The target is a DNA-binding ferritin-like protein of the Dps family, from Micromonosporaceae; the sequence used may be one domain of it.

Target sequence: MGIQDIVEGKKQWRAHVARVKALPPDYQIVYKEMQKYLFKVGPIDLADGRLLPEIVDFFEEGVASGKGVLELIGKDVAAFCDDLIKDTRTYADVYQESISANPGTAEK
Starting binder, a nanobody: EVQLVESGGGVVQPGGSLRLSCVASRISIRLSVIAWYRQTPGNQRDWLATIKGIGTKNYADSVKGRFTVSRDNAKNTVYLQMNSLRPEDTALYYCRDERLDYWGQGTLVTVSS

The two are predicted to dock like this:
Amino acid sequence: MGIQDIVEGKKQWRAHVARVKALPPDYQIVYKEMQKYLFKVGPIDLADGRLLPEIVDFFEEGVASGKGVLELIGKDVAAFCDDLIKDTRTYADVYQESISANPGTAEK
Amino acid sequence: EVQLVESGGGVVQPGGSLRLSCVASRISIRLSVIAWYRQTPGNQRDWLATIKGIGTKNYADSVKGRFTVSRDNAKNTVYLQMNSLRPEDTALYYCRDERLDYWGQGTLVTVSS
């Protein structure tokens, strides 16, 4: 992970924050609750940077469909988050699969 | 806009099997609830199966034991495995995103002897 990757990560994060701020207030409140919950639990998908943008993608579609946030995801925000991460592989699982898929010459 | 595209329909004999696919664009299906419906001419769309949450699956009594819904998040695809097909299963099959209220265009299944 080089300096260029750190700079690019800061740009992507600022763009992400801007997308969240553009959501209606009810969506922003739920997003912040979800973010707090997911950071506390610490799923592997959070570490690879894909989960939070996927949530915003889905919320933007919910807004475009004319739905309120609880109409979209249900009243139990924690249950929604748990469903998102239940099928998530652990960081160790991803590493083990990488070793198994490249058992010989490609890995150093 | 979200698109759902069904495929895998065709003509089969009674007792046969088919696997339908529903591929979603622009959103990850793990964030949503995907259901399968079917429709015959002149009738309302009938709910068949739903997959949601931690992989919770629900089925209409008419297909329970014969149809299985499943999900592949990496391919952003939901499947409907249909076994022991009967002539009354002949219909246009749709997938629907239950949270966003989007429908696919449908794939035709014909079960005939």

Everything below, structures and outcomes alike, is computed: a model's own interface score stands in for binding, and nothing has been measured. Residues are numbered sequentially along each chain, not by an antibody scheme.

The first mutant carries one mutation in the starting nanobody, L31->R, in CDR1. Predicted binding is sharply reduced, so the starting nanobody remains the working design. There, the binder's L31 lies against target residues E54, I55, F58, F80 and L84, a mostly greasy patch with one acid at its edge. With arginine, the model no longer settles on a reliable placement, so there are no new contacts to compare. A likely reason is that a charged side chain is poorly suited to so hydrophobic a surrounding.

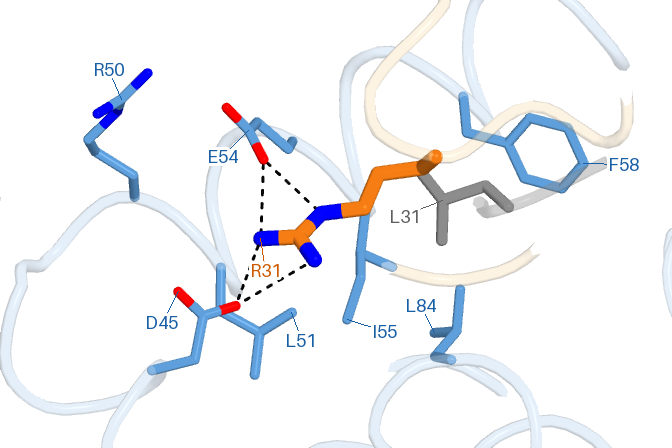
Close-up of L31->R, with the old side chain in gray, the new one in orange and target residues, including E54, I55, F58 and L84, in blue. Each close-up shows one of several predicted models, with close polar atoms joined by dashes; a bond that most other predictions lack is treated as absent in the text.

The second mutant combines L31->F with G53->T, a CDR2 change. It underperforms the working design in silico by a wide margin and is dropped. Phenylalanine keeps position 31 hydrophobic but makes it larger and aromatic. G53 has only a marginal contact with the target's D83, and threonine adds a side chain there. The extra bulk might be awkward, but the predicted pose is too uncertain to show it, and the pair cannot be split into separate effects.

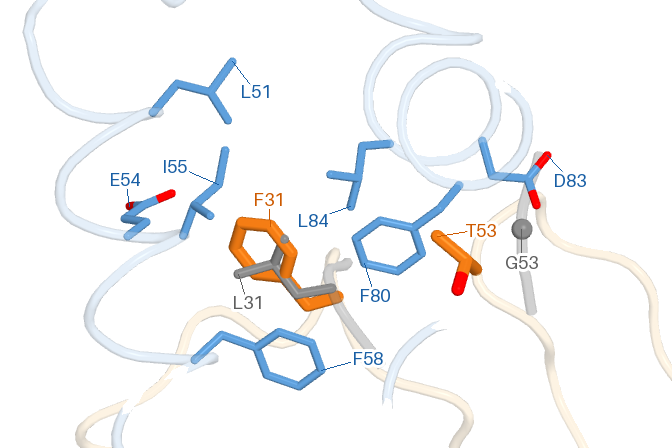
Close-up of L31->F + G53->T, with target residues including I55, F58, D83 and L84.

Next comes a four-part mutant: L31->F + G53->E + I54->L + Y102->V. Predicted affinity again decreases greatly, and the working design stands. Two of these positions are new to the story. I54, in CDR2, rests on the target's K86, while Y102, in CDR3, hydrogen-bonds to E61 and S65. Valine cannot form side-chain hydrogen bonds, and glutamate at 53 would bring a negative charge near the acidic D83. Either could hurt, but no dependable pose emerges, and the four mutations were not tested separately.

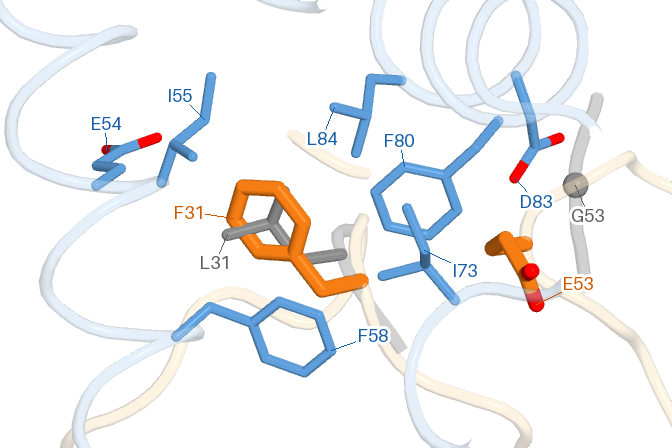
Close-up of L31->F and G53->E, with target residues including E54, F58, D83 and L84.

The fourth mutant pairs S32->Q in CDR1 with I54->V in CDR2. Predicted binding is essentially unchanged, so the mutations are not carried forward. Q32 stays against the target's F58, as S32 did. V54 still touches K86 and also reaches D87. Elsewhere, I27 loses its contact with E61 and L31 loses F80. Valine is a smaller hydrophobic residue much like isoleucine, which may be why so little changes at 54.

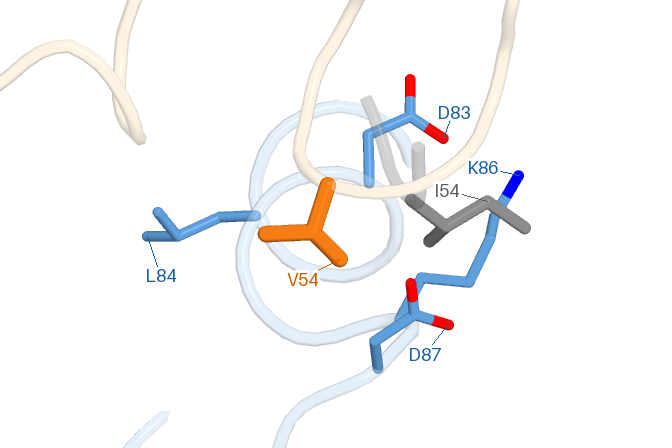
Close-up of I54->V, with the old binder laid onto the new pose and target residues D83, L84, K86 and D87 shown.

The fifth mutant is R30->M + Y102->F. Its predicted binding falls far below that of the working design, which is kept. R30, in CDR1, forms salt bridges with the target's D45 and E54; methionine has no charge with which to do so. Phenylalanine at 102 lacks tyrosine's hydroxyl, and so the means to hydrogen-bond with E61 and S65. Losing that polar link is a plausible contributor, but the model offers no trustworthy pose, and the pair leaves the blame undivided.

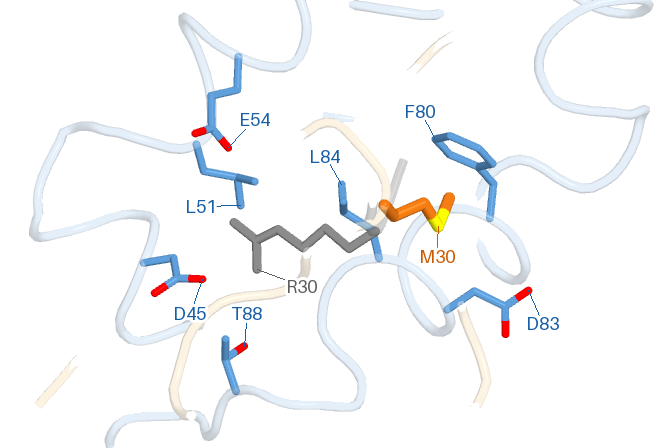
Close-up of R30->M, with target residues including D45, E54, D83 and L84.

The sixth mutant returns to position 31 with a single mutation, L31->I. Predicted affinity decreases, though less drastically than with arginine, and the working design does not change. This time the pose is clear. I31 keeps E54, F58 and L84 but loses I55 and F80, while I27 gives up F58 and I54 gives up K86. Isoleucine is as hydrophobic as leucine but branches differently, so shape, rather than greasiness, may be what falls short.

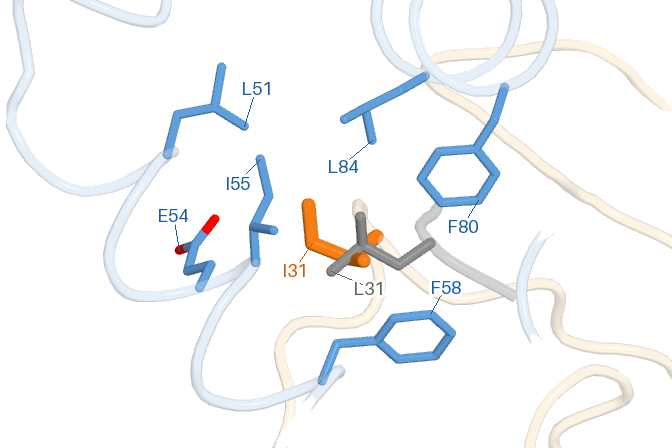
Close-up of L31->I, with target residues including E54, I55, F58, F80 and L84.

The seventh mutant changes only CDR2, with I54->P. It outperforms its parent in silico and becomes the new working design. P54 touches K86 and D87. Since V54 made the same two contacts without any predicted gain, they are not enough to explain this result. The other change is in CDR1, where R26 now forms a salt bridge with the target's E61. That pairing of opposite charges may account for part of the improvement.

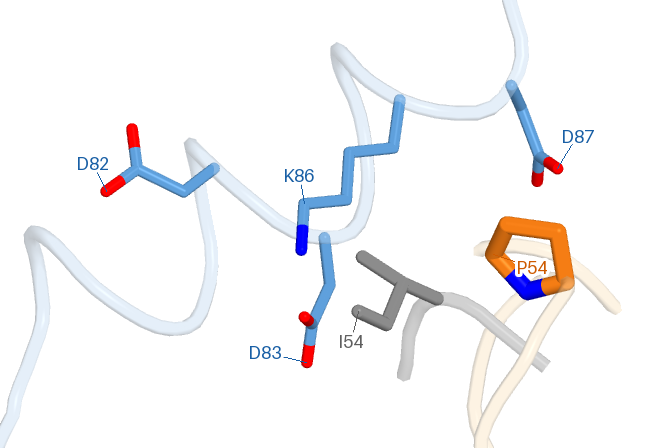
Close-up of I54->P, with target residues D82, D83, K86 and D87.

The eighth mutant tests that arginine directly, with R26->G. Predicted binding is reduced, so R26 stays. Glycine has no side chain to offer E61, and it makes no lasting contact with the target. S28 also loses its hydrogen bond to E54, and R99, in CDR3, loses one to the backbone of I73, although Y102 gains packing against E61. The simplest inference is that a positive charge facing E61 is worth having.

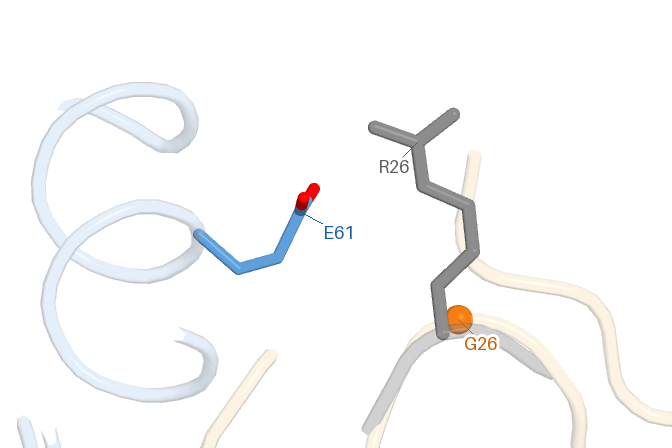
Close-up of R26->G, with target residue E61.

The ninth mutant joins S32->M in CDR1 to P54->G in CDR2. Predicted binding is improved, and both mutations enter the working design. M32 has no steady contact with the target. G54 gives up the side-chain contacts with K86 and D87, and its backbone instead hydrogen-bonds with D83. I27 gains D57, T56 a hydrogen bond to K86, and Y102 packing on E61; in exchange, S28 loses its hydrogen bond to E54, K52 its salt bridge with D83, and R99 its bond to the backbone of I73. With no side chain in the way, glycine may let the loop's backbone come close, but the gain belongs to the pair.

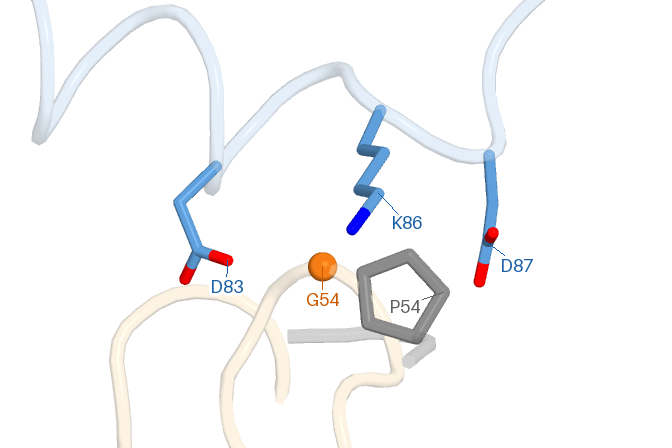
Close-up of P54->G, with target residues D83, K86 and D87.

The tenth mutant is R30->V + L31->F, two neighbors in CDR1. Predicted binding is unchanged, and the working design is retained. V30 gives up the salt bridges with D45 and E54 and is left with only a slight touch on L84. F31 holds E54, I55, F58 and L84 but not F80. Meanwhile K52 regains its salt bridge with D83, and R99 trades F58 for L72. Phenylalanine is hydrophobic enough for this patch, which may help the pair hold level despite the lost charge.

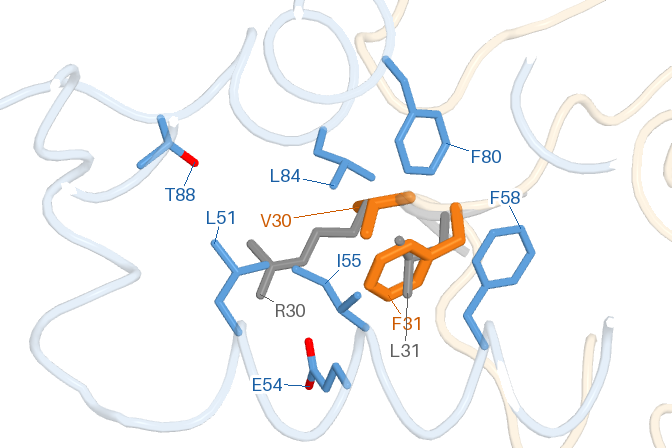
Close-up of R30->V and L31->F, with target residues including E54, I55, F58, F80 and L84.

The eleventh mutant spreads four mutations over three loops: L31->F + G55->R + R99->Y + D101->T. It does far worse in silico, and none is kept. Yet F31 touches everything L31 did, Y99 keeps F58 and F80, and T101 grazes K67 much as D101 did. The new feature is R55 against K86, where two positive charges may repel each other. Otherwise the contacts don't explain so large a drop, and the four effects cannot be separated.

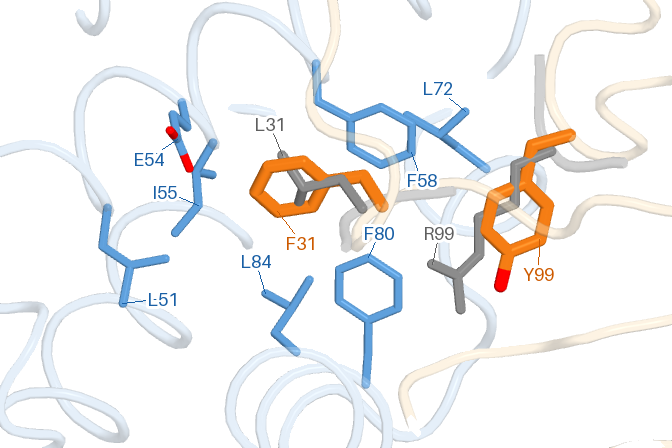
Close-up of L31->F and R99->Y, with target residues including F58, L72, F80 and L84.

The twelfth mutant is L31->I alone, now tried in the improved background. Predicted affinity decreases sharply, and leucine stays. I31 keeps I55, F58, F80 and L84, losing only E54. R71, a framework residue, loses its salt bridge with D87, while R99 gains a hydrogen bond to the backbone of L72. The lost charge pair may matter, but these modest changes do not fully account for the size of the fall.

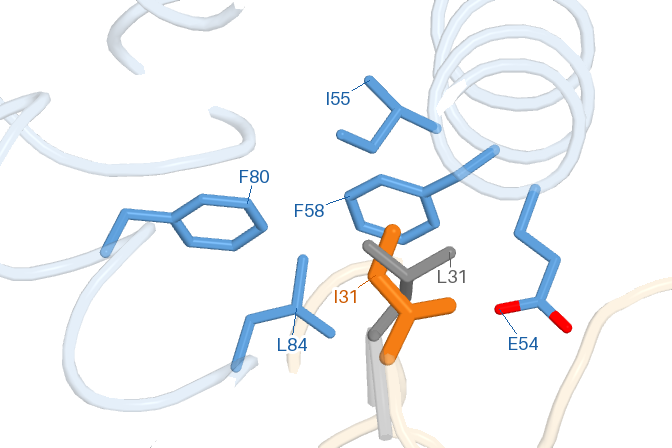
Close-up of L31->I, with target residues E54, I55, F58, F80 and L84.

The thirteenth mutant is L31->I + G54->Y + R99->V + Y102->K. Predicted binding is greatly reduced, and the working design is unaltered. Y54 lies on K86 and D87, but the backbone hydrogen bonds with D83 are gone. V99 touches F58 and L72, having lost F80. K102 only brushes S65 and no longer engages E61, despite its positive charge. R71 also loses D87. Losing polar contacts on both CDR2 and CDR3 could contribute, on top of an isoleucine already unfavorable by itself.

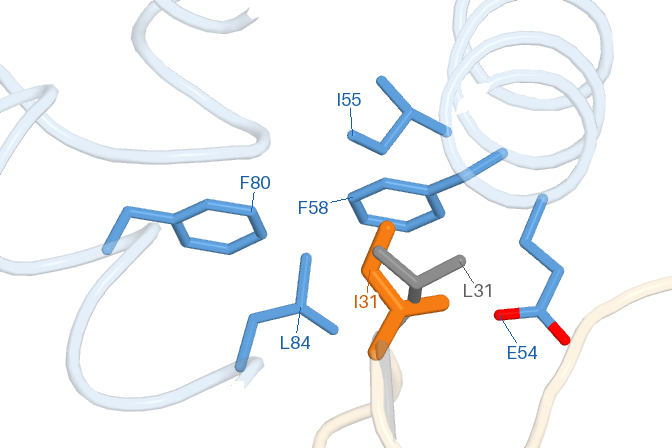
Close-up of L31->I, with target residues E54, I55, F58, F80 and L84, in the mutant that also carries changes at 54, 99 and 102.

The fourteenth mutant reuses R30->V + L31->F and adds E98->K + Y102->R in CDR3. Predicted binding is improved, and all four mutations are carried forward. V30 now rests on L84 and D87, and F31 again meets E54, I55, F58 and L84. R102 forms a salt bridge with E61 and keeps the hydrogen bond to S65, whereas K98, like E98, has no steady contact. As the first two mutations alone left the prediction level, the gain appears to depend on adding the CDR3 pair. Opposite charges at R102 and E61 offer a natural reason, though E98->K was never tested apart.

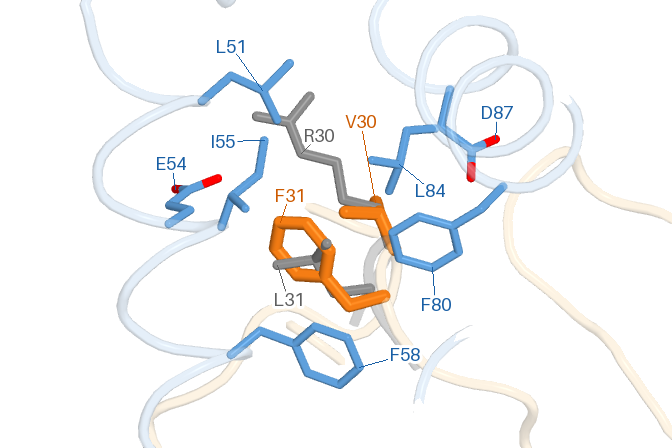
Close-up of R30->V and L31->F, with target residues including E54, I55, F58, L84 and D87.

The fifteenth mutant makes one change in CDR3, R99->K. It underperforms in silico, and arginine is kept. R99 packs on F58, I73 and F80, and its side chain hydrogen-bonds to the backbone of L72 and I73. K99 holds F58, L72 and the bond to L72's backbone, but loses the rest, and L100 loses L72. Lysine preserves the charge but has fewer hydrogen-bonding groups, a likely reason it falls short.

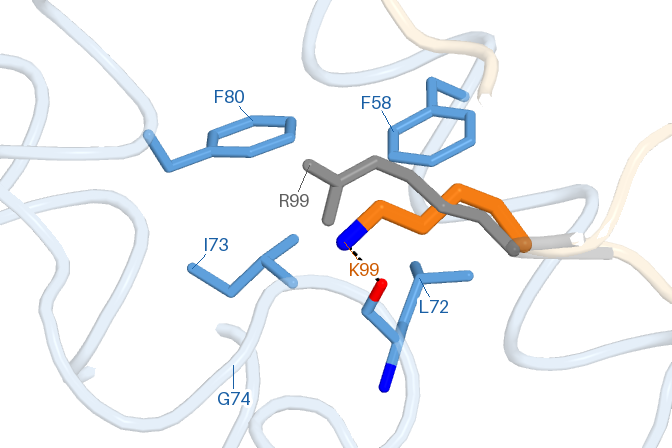
Close-up of R99->K, with target residues F58, L72, I73, G74 and F80.

The sixteenth mutant is R26->K + F31->L + R99->N + R102->G. Predicted affinity drops heavily, and the working design is unchanged. R26 and R102 both form salt bridges with E61, and glycine at 102 removes one of those charges outright. Asparagine at 99 is shorter and uncharged. Weakened polar anchoring is a reasonable suspicion, but the model finds no dependable pose, and the individual effects remain unknown.

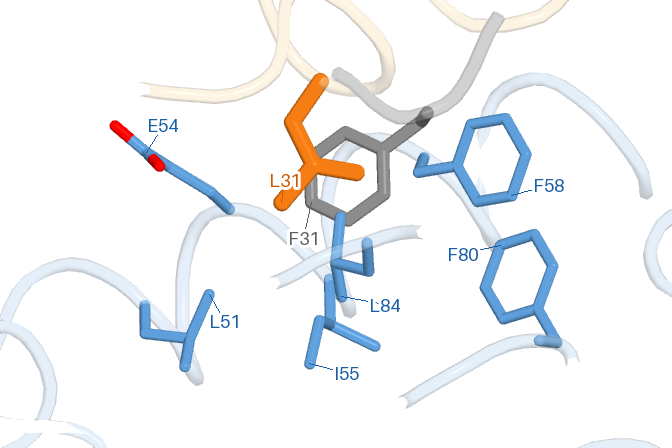
Close-up of F31->L, with target residues including E54, I55, F58, F80 and L84.

The best design is therefore the fourteenth mutant, whose predicted binding is far better than the starting nanobody's. It differs from the start by R30->V, L31->F, S32->M, I54->G, E98->K and Y102->R.

Final binder: EVQLVESGGGVVQPGGSLRLSCVASRISIVFMVIAWYRQTPGNQRDWLATIKGGGTKNYADSVKGRFTVSRDNAKNTVYLQMNSLRPEDTALYYCRDKRLDRWGQGTLVTVSS

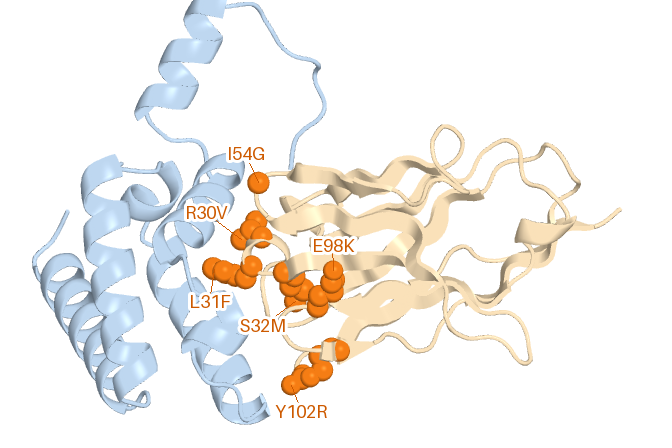
The whole final complex, with the target in pale blue, the binder in pale orange and the side chains that differ from the start as orange spheres.

What the predictions favor on this target is a greasy center ringed by well-placed charges. Position 31 sits at that center, against I55, F58 and L84, and wants a large hydrophobic side chain: leucine and phenylalanine both serve, while isoleucine loses ground in two backgrounds and arginine fails badly. Position 99 wants arginine, which both packs and hydrogen-bonds; lysine is worse, and tyrosine, valine and asparagine appear only in combinations that fail.

The target's E61 favors positive partners. R26 suits it, and removing that side chain costs predicted binding. At 102, tyrosine works and arginine belongs to the best design, while valine, phenylalanine, lysine and glycine all occur in failing groups, so a side chain that truly reaches E61 and S65 seems to matter more than charge alone. R71 facing D87 and D101 facing K67 complete the charge pairs, though neither was tested by itself.

In CDR2, position 54 favors something compact: proline improves on isoleucine, and glycine arrives with a further gain shared with S32->M. Leucine and tyrosine there appear only in failing groups. Keeping glycine at 53 and 55 looks prudent, though their replacements were never tried alone. Position 30 is more forgiving, since valine is accepted alongside F31 even without arginine's salt bridges.